# Shaping a nanobody against coatomer subunit epsilon

Our target is coatomer subunit epsilon.

Target sequence: MAASGDVDELFEIRNSFYIGNYQLCINEAQKLHPSSRELAIEKDVYMYRAYTAQGKHRVVLDEVSSSSPSEVQPVRMLADYQQNPSKRDSILKLIEKKLNSSASQRL

Starting nanobody, numbered sequentially rather than by antibody convention: QVQLQESGGGLVQPGGSLRLSCAASGDRFTFIRKGWYRQSPGKQRELVATITSGGDIYHVYSVKGRFTISRENAKNAWYLQMNSLKPEDTGVYYCHAKLGFLSHSWGQGTQVTVSS

The predicted pose of the binder on its target:
């Protein structure tokens, strides 16, 4: 009974994610009710990684908050970066300023 | 606490239509995801459709083009319009809400029977 916990409950989710079938990953993640809290978190982390890979950054930004598990926070940061062209532009402007100004080199 | 109640189930002939409603009541919550699931006798509960907080919609292949999930945020309600019903759509339909990573709510279910 506890030995059945050796079965990889997330196998379909992991497999679909790494072969690039992100929609299947998301669908499987929504159906699964894993046996532990840790697996439930990991399952949802795969789901939001899959949404990010699909370019559906708004889903991630809307559903993952600062109170969500720490495991998903890097995924949210990536989605935020990829969705916000102004943040990209600001980073590029800082890089250009640093290259063209001695003041930026003092940071 | 959040309580979900389905309505709109019933008996319908093949090719017919039904509209399921899910009403949420209880403490004020922001739902991050809403959905519909169904369970046929002797089978596992299966996903039918979802709508994310941002409005992204997914329908499983077997109902795509026939069923439509929608929502009414002001009423904390969501719906499943079921057209072109087939006997294989028979089952108990459950509404579902995700309130957080580990926080889910389910309705008690409403019977949909498609038979001639």
């Amino acid at each position: 009974m506890a030995a059945s916990g050796d079965v990889d409950e997330l196998f379909e989710i992991r497999n679909s994610f790494y072969i690039g079938n992100y929609q299947l990953c998301i669908n499987e993640a929504q159906k699964l009710h894993p046996s532990s809290r840790e697996l439930a978190i990991e399952k949802d982390v795969y789901m939001y990684r899959a949404y990010t890979a699909q370019g559906k950054h708004r889903v991630v930004l809307d559903e993952v908050s600062s109170s969500s598990p720490s495991e998903v926070q890097p995924v949210r940061m990536l989605a935020d970066y990829q969705q916000n062209p102004s943040k990209r532009d600001s980073i590029l402007k800082l890089i250009e300023k640093k290259l063209n100004s001695s003041a930026s080199q003092r940071l | 606490q959040v309580q979900l109640q389905e309505s709109g189930g019933g008996l319908v002939q093949p090719g017919g239509s039904l509209r399921l409603s899910c009403a949420a009541s209880g403490d004020r919550f922001t739902f991050i995801r809403k959905g519909w699931y169904r369970q046929s006798p002797g089978k596992q509960r299966e996903l039918v459709a979802t709508i994310t907080s941002g409005g992204d919609i997914y329908h499983v292949y077997s109902v795509k083009g026939r069923f439509t999930i929608s929502r009414e945020n002001a009423k904390n309600a969501w719906y499943l319009q079921m057209n072109s019903l087939k006997p294989e759509d028979t089952g108990v339909y459950y509404c579902h809400a995700k309130l957080g990573f580990l926080s889910h709510s389910w309705g008690q279910g409403t019977q949909v029977t498609v038979s001639s």

Nothing here rests on a binding measurement; every structure and outcome is a prediction.

## T50V and Y58I

We begin with two swaps in CDR2. The binder's Thr50 grazes target Gln30, while its Tyr58 rests against target Gln23 and Asn27, hydrogen bonding to the latter.

With both in place, the target is predicted to be engaged better than by the starting design. Val50 and Ile58 both pack against Gln30, so nonpolar cover there may outweigh the lost hydrogen bond. We carry both forward in our best design so far, which we call the reference.

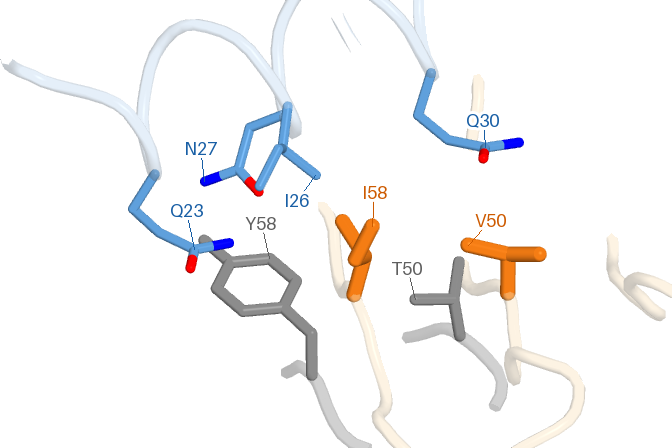
Y58I and T50V beside target Gln23, Asn27 and Gln30, with old side chains gray, new ones orange and target residues blue. Each close-up shows one of several predicted models, with close polar atoms joined by dashes; the description keeps to bonds found in a majority of the models.

## G100K

Next we give a long, charged side chain to the binder's Gly100, a CDR3 residue with no steady target contact.

Relative to the reference, G100K makes a far poorer predicted binder. No reliable pose emerges. Perhaps the loop needs glycine's small size or backbone freedom.

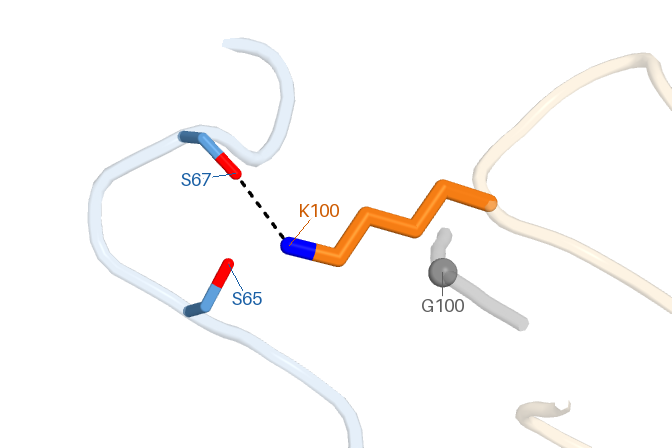
G100K with target Ser65 and Ser67.

## V50S

Back in CDR2, the binder's Val50, which leans on target Gln30, becomes serine.

In our computational screen, V50S weakens binding greatly. The model cannot place the nanobody with confidence, plausibly because small, polar serine leaves Gln30 poorly covered.

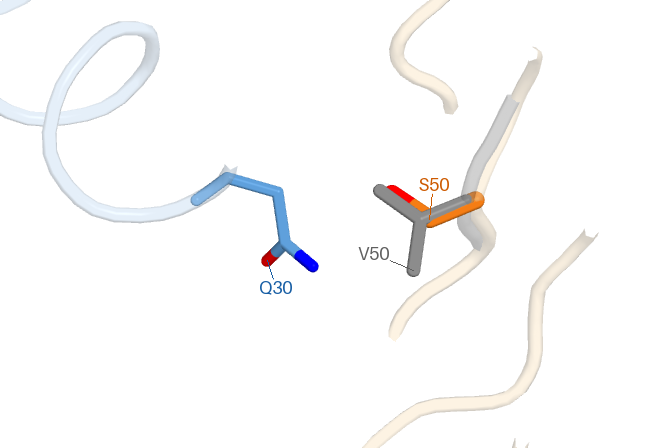
V50S overlaid on the reference pose, beside target Gln30.

## T52I

The binder's Thr52, also in CDR2, only brushes target Tyr51 and Glu63.

With isoleucine here, the target is expected to be engaged about as well as before. Ile52 packs against target Tyr51 and Val59, yet the added contact brings no clear benefit. We keep threonine.

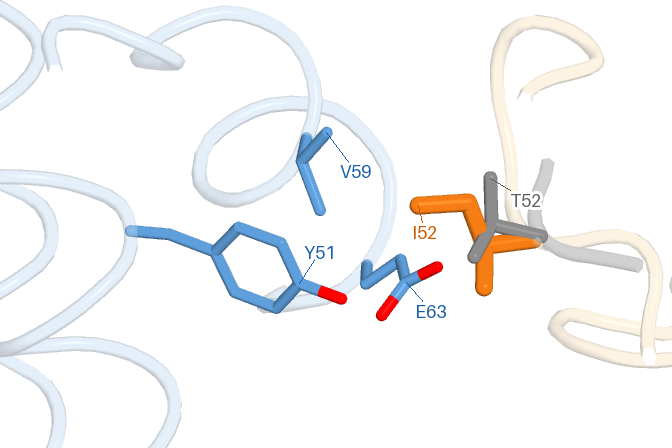
T52I with target Tyr51, Val59 and Glu63.

## T52E and F101P

This trial changes that same threonine along with the binder's Phe101 in CDR3, which nestles among target residues including Ile41, Tyr48, Pro69 and Val72.

The pair makes a much poorer predicted binder than the reference, with no dependable pose. Glutamate might repel target Glu63, or proline might distort the loop; we cannot separate the two.

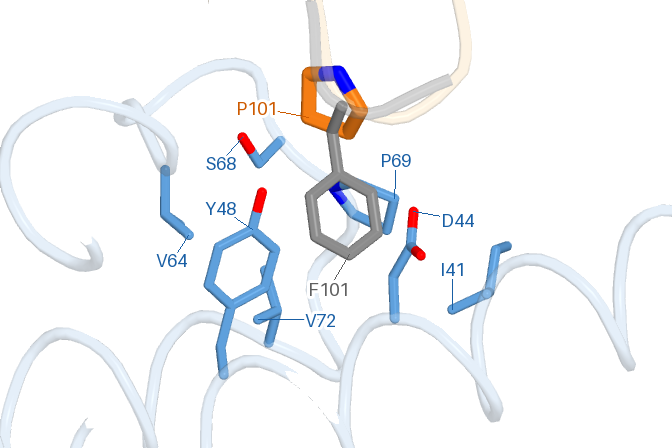
F101P overlaid on the reference pose, among target Ile41, Tyr48, Pro69 and Val72.

## F31I

Now consider the binder's Phe31 in CDR1, which makes no lasting contact with the target.

Our calculations predict that F31I strengthens binding greatly, and it joins the reference. Ile31 has no steady contact either, so its contacts do not explain the gain. An indirect effect on loop shape is possible.

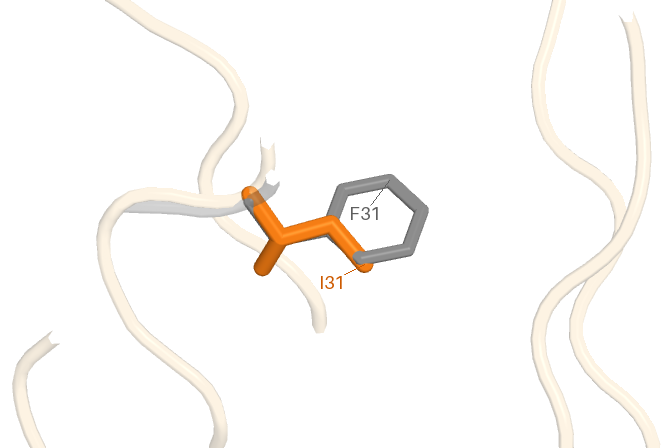
F31I, with no target residue near enough to draw.

## R28I and F101G

The binder's Arg28, in CDR1, has no regular partner on the target. Its Phe101 now lies against target Arg37, Ala40, Ile41 and Pro69.

With both swaps, modelled engagement is far worse than the reference's. Ile28 holds no contact, and Gly101 merely skims target Arg37 and Ser67. Lost packing or a floppier loop could contribute, but so could R28I.

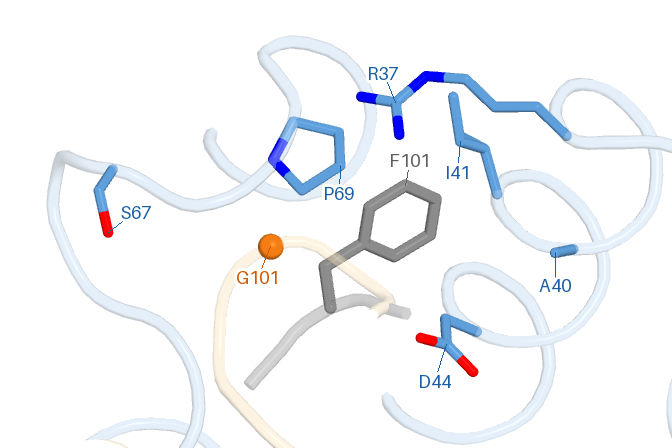
F101G with target Arg37, Ala40, Ile41, Ser67 and Pro69.

## H96S and F101D

Here that same phenylalanine becomes aspartate, while the binder's His96, a CDR3 residue without steady target contact, becomes serine.

Relative to the reference, this makes a better predicted binder, so both swaps stay. Ser96 still has no partner, but the loop's contacts change. Asp101 forms a backbone hydrogen bond to target Arg37, and the backbone of binder Gly100 bonds to target Ser67 and Ser68. Binder Leu102 leaves Arg37 and gains target Asp44. A better-seated loop may explain the gain, though neither swap can claim it alone.

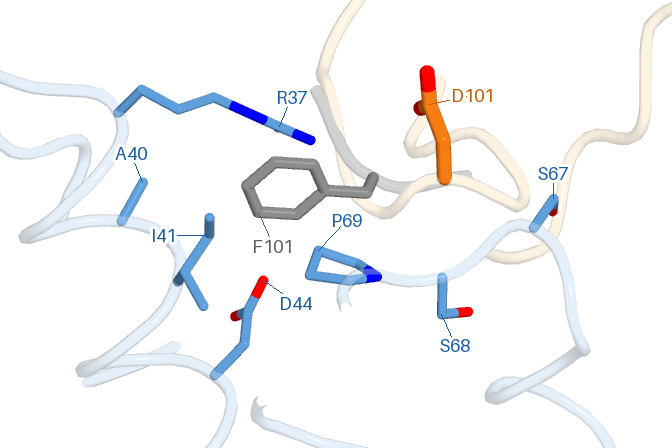
F101D with target Arg37, Asp44, Ser67 and Ser68.

## V50T and S53R

We return to CDR2, where the binder's Val50 covers target Gln30 and its Ser53 hydrogen bonds to target Glu63 through both backbone and side chain.

In the computed comparison, these swaps weaken binding. Thr50 hardly reaches Gln30, and the binder's framework Tyr37 loses a hydrogen bond to that residue. Arg53 bonds to the backbone of target Asp62. Either site could account for the decline.

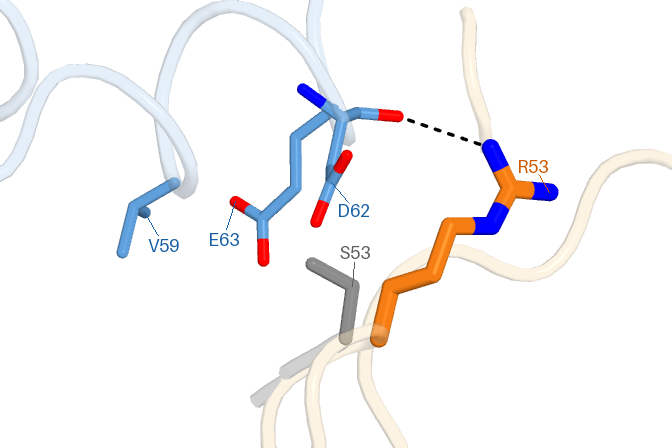
S53R with target Val59, Asp62 and Glu63.

## S103Y

The binder's Ser103, in CDR3, makes only glancing contact with target Arg37.

With tyrosine in its place, the target is predicted to be engaged less well. Tyr103 packs on Arg37, but binder Gly100 loses its bond to target Ser67. The ring may nudge the loop out of position.

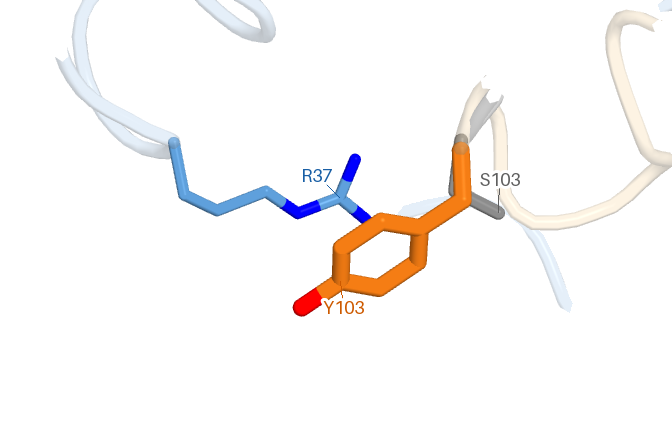
S103Y with target Arg37.

## I58T and L102K

The binder's Ile58 touches target Gln30, and its Leu102 sits among target Asp44, Tyr48, Ser68, Pro69 and Val72. Both become more polar.

Against the reference, this is a far poorer predicted binder, and its pose is uncertain. Burying lysine in a partly hydrophobic pocket could be costly even beside Asp44, although Thr58 may share the blame.

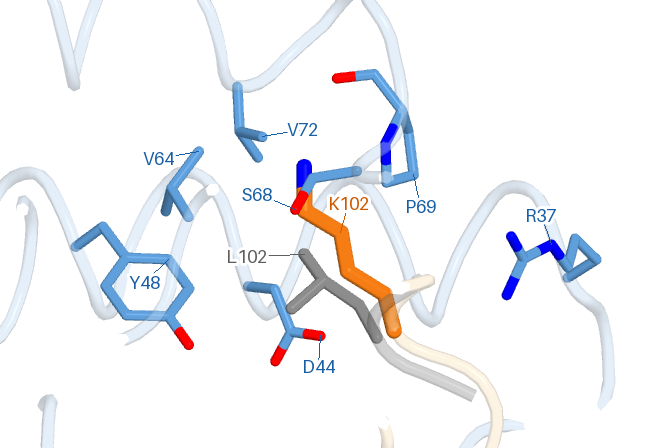
L102K overlaid on the reference pose, among target Asp44, Tyr48, Pro69 and Val72.

## I32S and S103H

In CDR1, the binder's Ile32 lies against target Glu63. We swap it together with Ser103, at the edge of target Arg37.

Our screen predicts much weaker binding. Ser32 still touches Glu63 and His103 packs on Arg37, while binder His104 loses target His33. Reduced nonpolar bulk at 32 or another ring at 103 might be responsible.

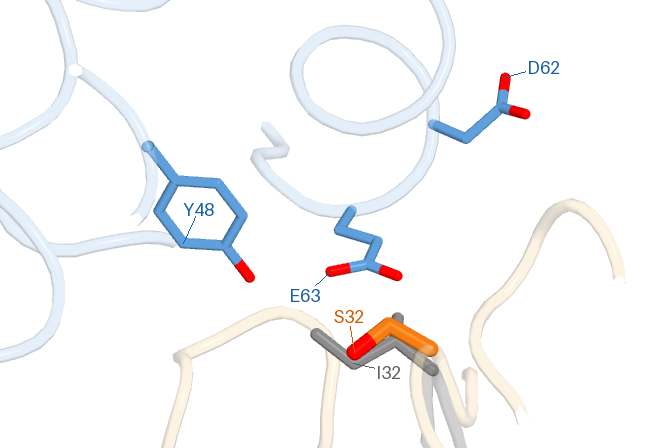
I32S with target Tyr48, Asp62 and Glu63.

## I58F and L102V

Both swaps here stay hydrophobic: the binder's Ile58, beside target Gln30, grows, and its Leu102, in the pocket by target Tyr48 and Val72, shrinks.

With these in place, predicted engagement falls far below the reference's. Phe58 adds contact with target Asn27, but Val102 leaves the pocket for target Arg37, Ile41 and Pro69. Hydrogen bonds to target Gln30 and Glu63 also disappear, suggesting that the pair disturbs the wider fit.

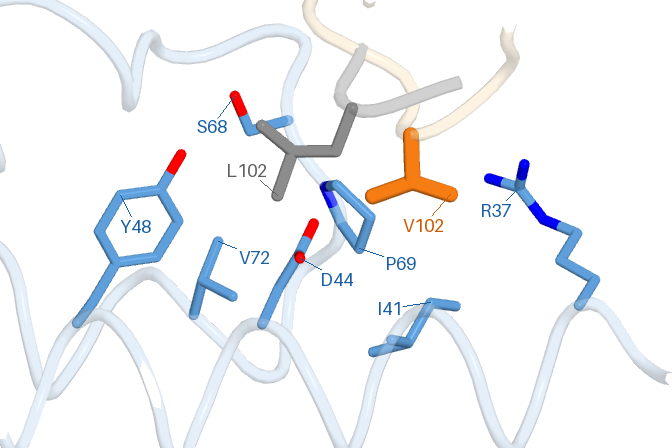
L102V with target Arg37, Ile41, Tyr48, Pro69 and Val72.

## L102I

What if the binder's Leu102, in that same pocket, changes only its branching?

L102I makes a poorer predicted binder than the reference. Ile102 touches just target Ile41 and Pro69, and the loop loses backbone bonds to target Ser67 and Arg37. Branching next to the backbone, as in valine, probably suits this pocket less well.

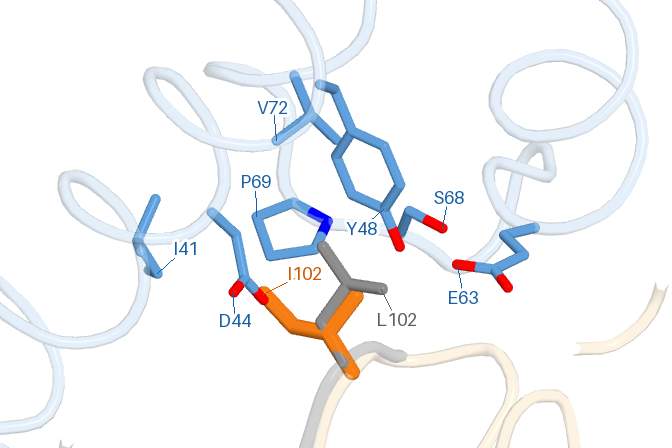
L102I with target Ile41, Tyr48, Pro69 and Val72.

## S53R

Now the binder's Ser53, hydrogen bonded to target Glu63, becomes arginine on its own.

In our calculations, binding is essentially unchanged, and we retain serine. Arg53 keeps the backbone bond to Glu63 and adds a bond to the backbone of target Asp62, perhaps offsetting the lost serine bond. This points to V50T as the likely cost in the earlier pairing.

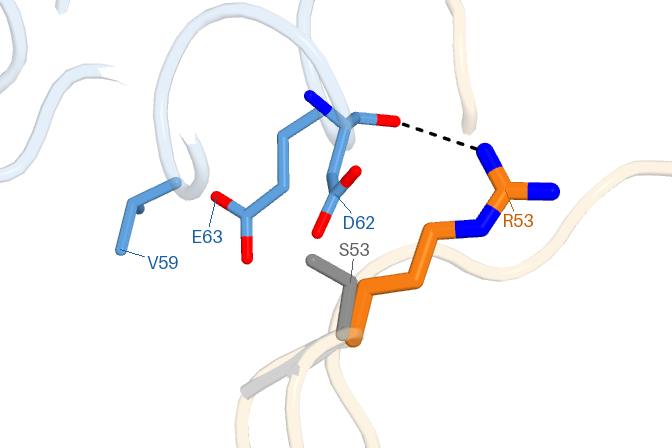
S53R with target Val59, Asp62 and Glu63.

## I32R

This swap puts a positive charge at the binder's Ile32, which rests on the acidic target Glu63.

With I32R, the target is predicted to be engaged worse than by the reference. Arg32 packs on Glu63 without a salt bridge and bonds to the backbone of target Asp62, while binder Asp101 loses its bond to target Arg37. Compact, nonpolar bulk seems a better fit.

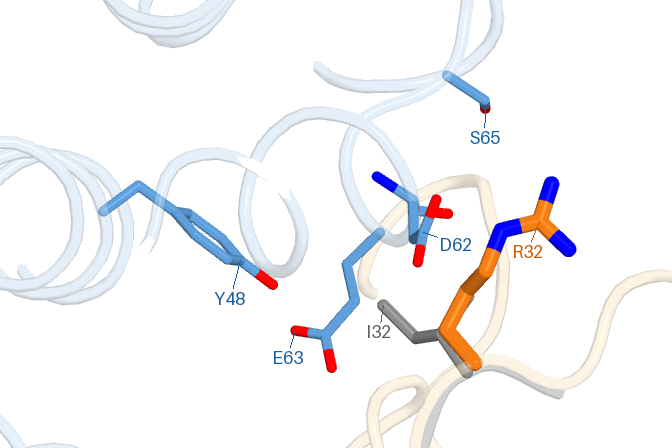
I32R with target Asp62, Glu63 and Ser65.

## I32P and R33Y

We change Ile32, against target Glu63, together with its CDR1 neighbour. The binder's Arg33 forms a salt bridge with Glu63, hydrogen bonds to target Gln30 and Tyr51, and packs on target Met47.

The pair makes a far poorer predicted binder than the reference, with no trustworthy pose. Tyrosine cannot supply that salt bridge, and proline may bend the backbone; either could be enough.

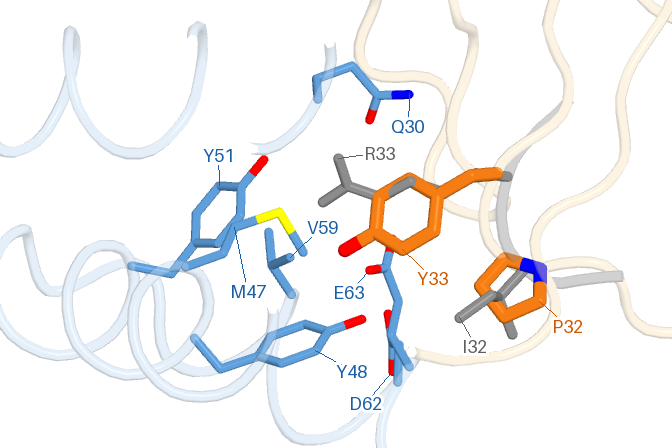
R33Y and I32P overlaid on the reference pose, with target Gln30, Met47, Tyr51 and Glu63.

## What this target wants

The best design overall carries F31I, T50V, Y58I, H96S and F101D. It has a confidently modelled interface and is predicted to bind far better than the start.

Final sequence: QVQLQESGGGLVQPGGSLRLSCAASGDRFTIIRKGWYRQSPGKQRELVAVITSGGDIIHVYSVKGRFTISRENAKNAWYLQMNSLKPEDTGVYYCSAKLGDLSHSWGQGTQVTVSS

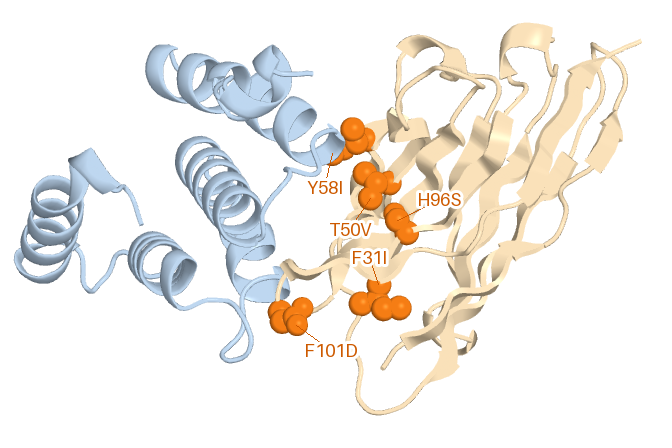
The whole final complex, with the target pale blue, the binder pale orange and side chains that differ from the start as orange spheres.

Around target Gln30, the predictions favor nonpolar side chains, the binder's Val50 and Ile58, supported by its framework Tyr37 and Leu47. At target Glu63, they favor packing from binder Ile32, a salt bridge from Arg33 and hydrogen bonding from position 53, where serine and arginine both serve.

In the binder's CDR3, they favor glycine at 100 and leucine at 102, filling the pocket by target Tyr48, Pro69 and Val72. Binder Asp101, introduced alongside Ser96, adds a backbone bond to target Arg37, and binder Lys98 pairs with target Asp44. Isoleucine is preferred to phenylalanine at binder position 31, despite making no steady contact.

The predictions argue against polar residues at binder position 50, lysine at 100, arginine at 32, branching near the backbone at 102 and a bulky ring at 103. Above all, they favor keeping CDR3 seated over simply adding contacts.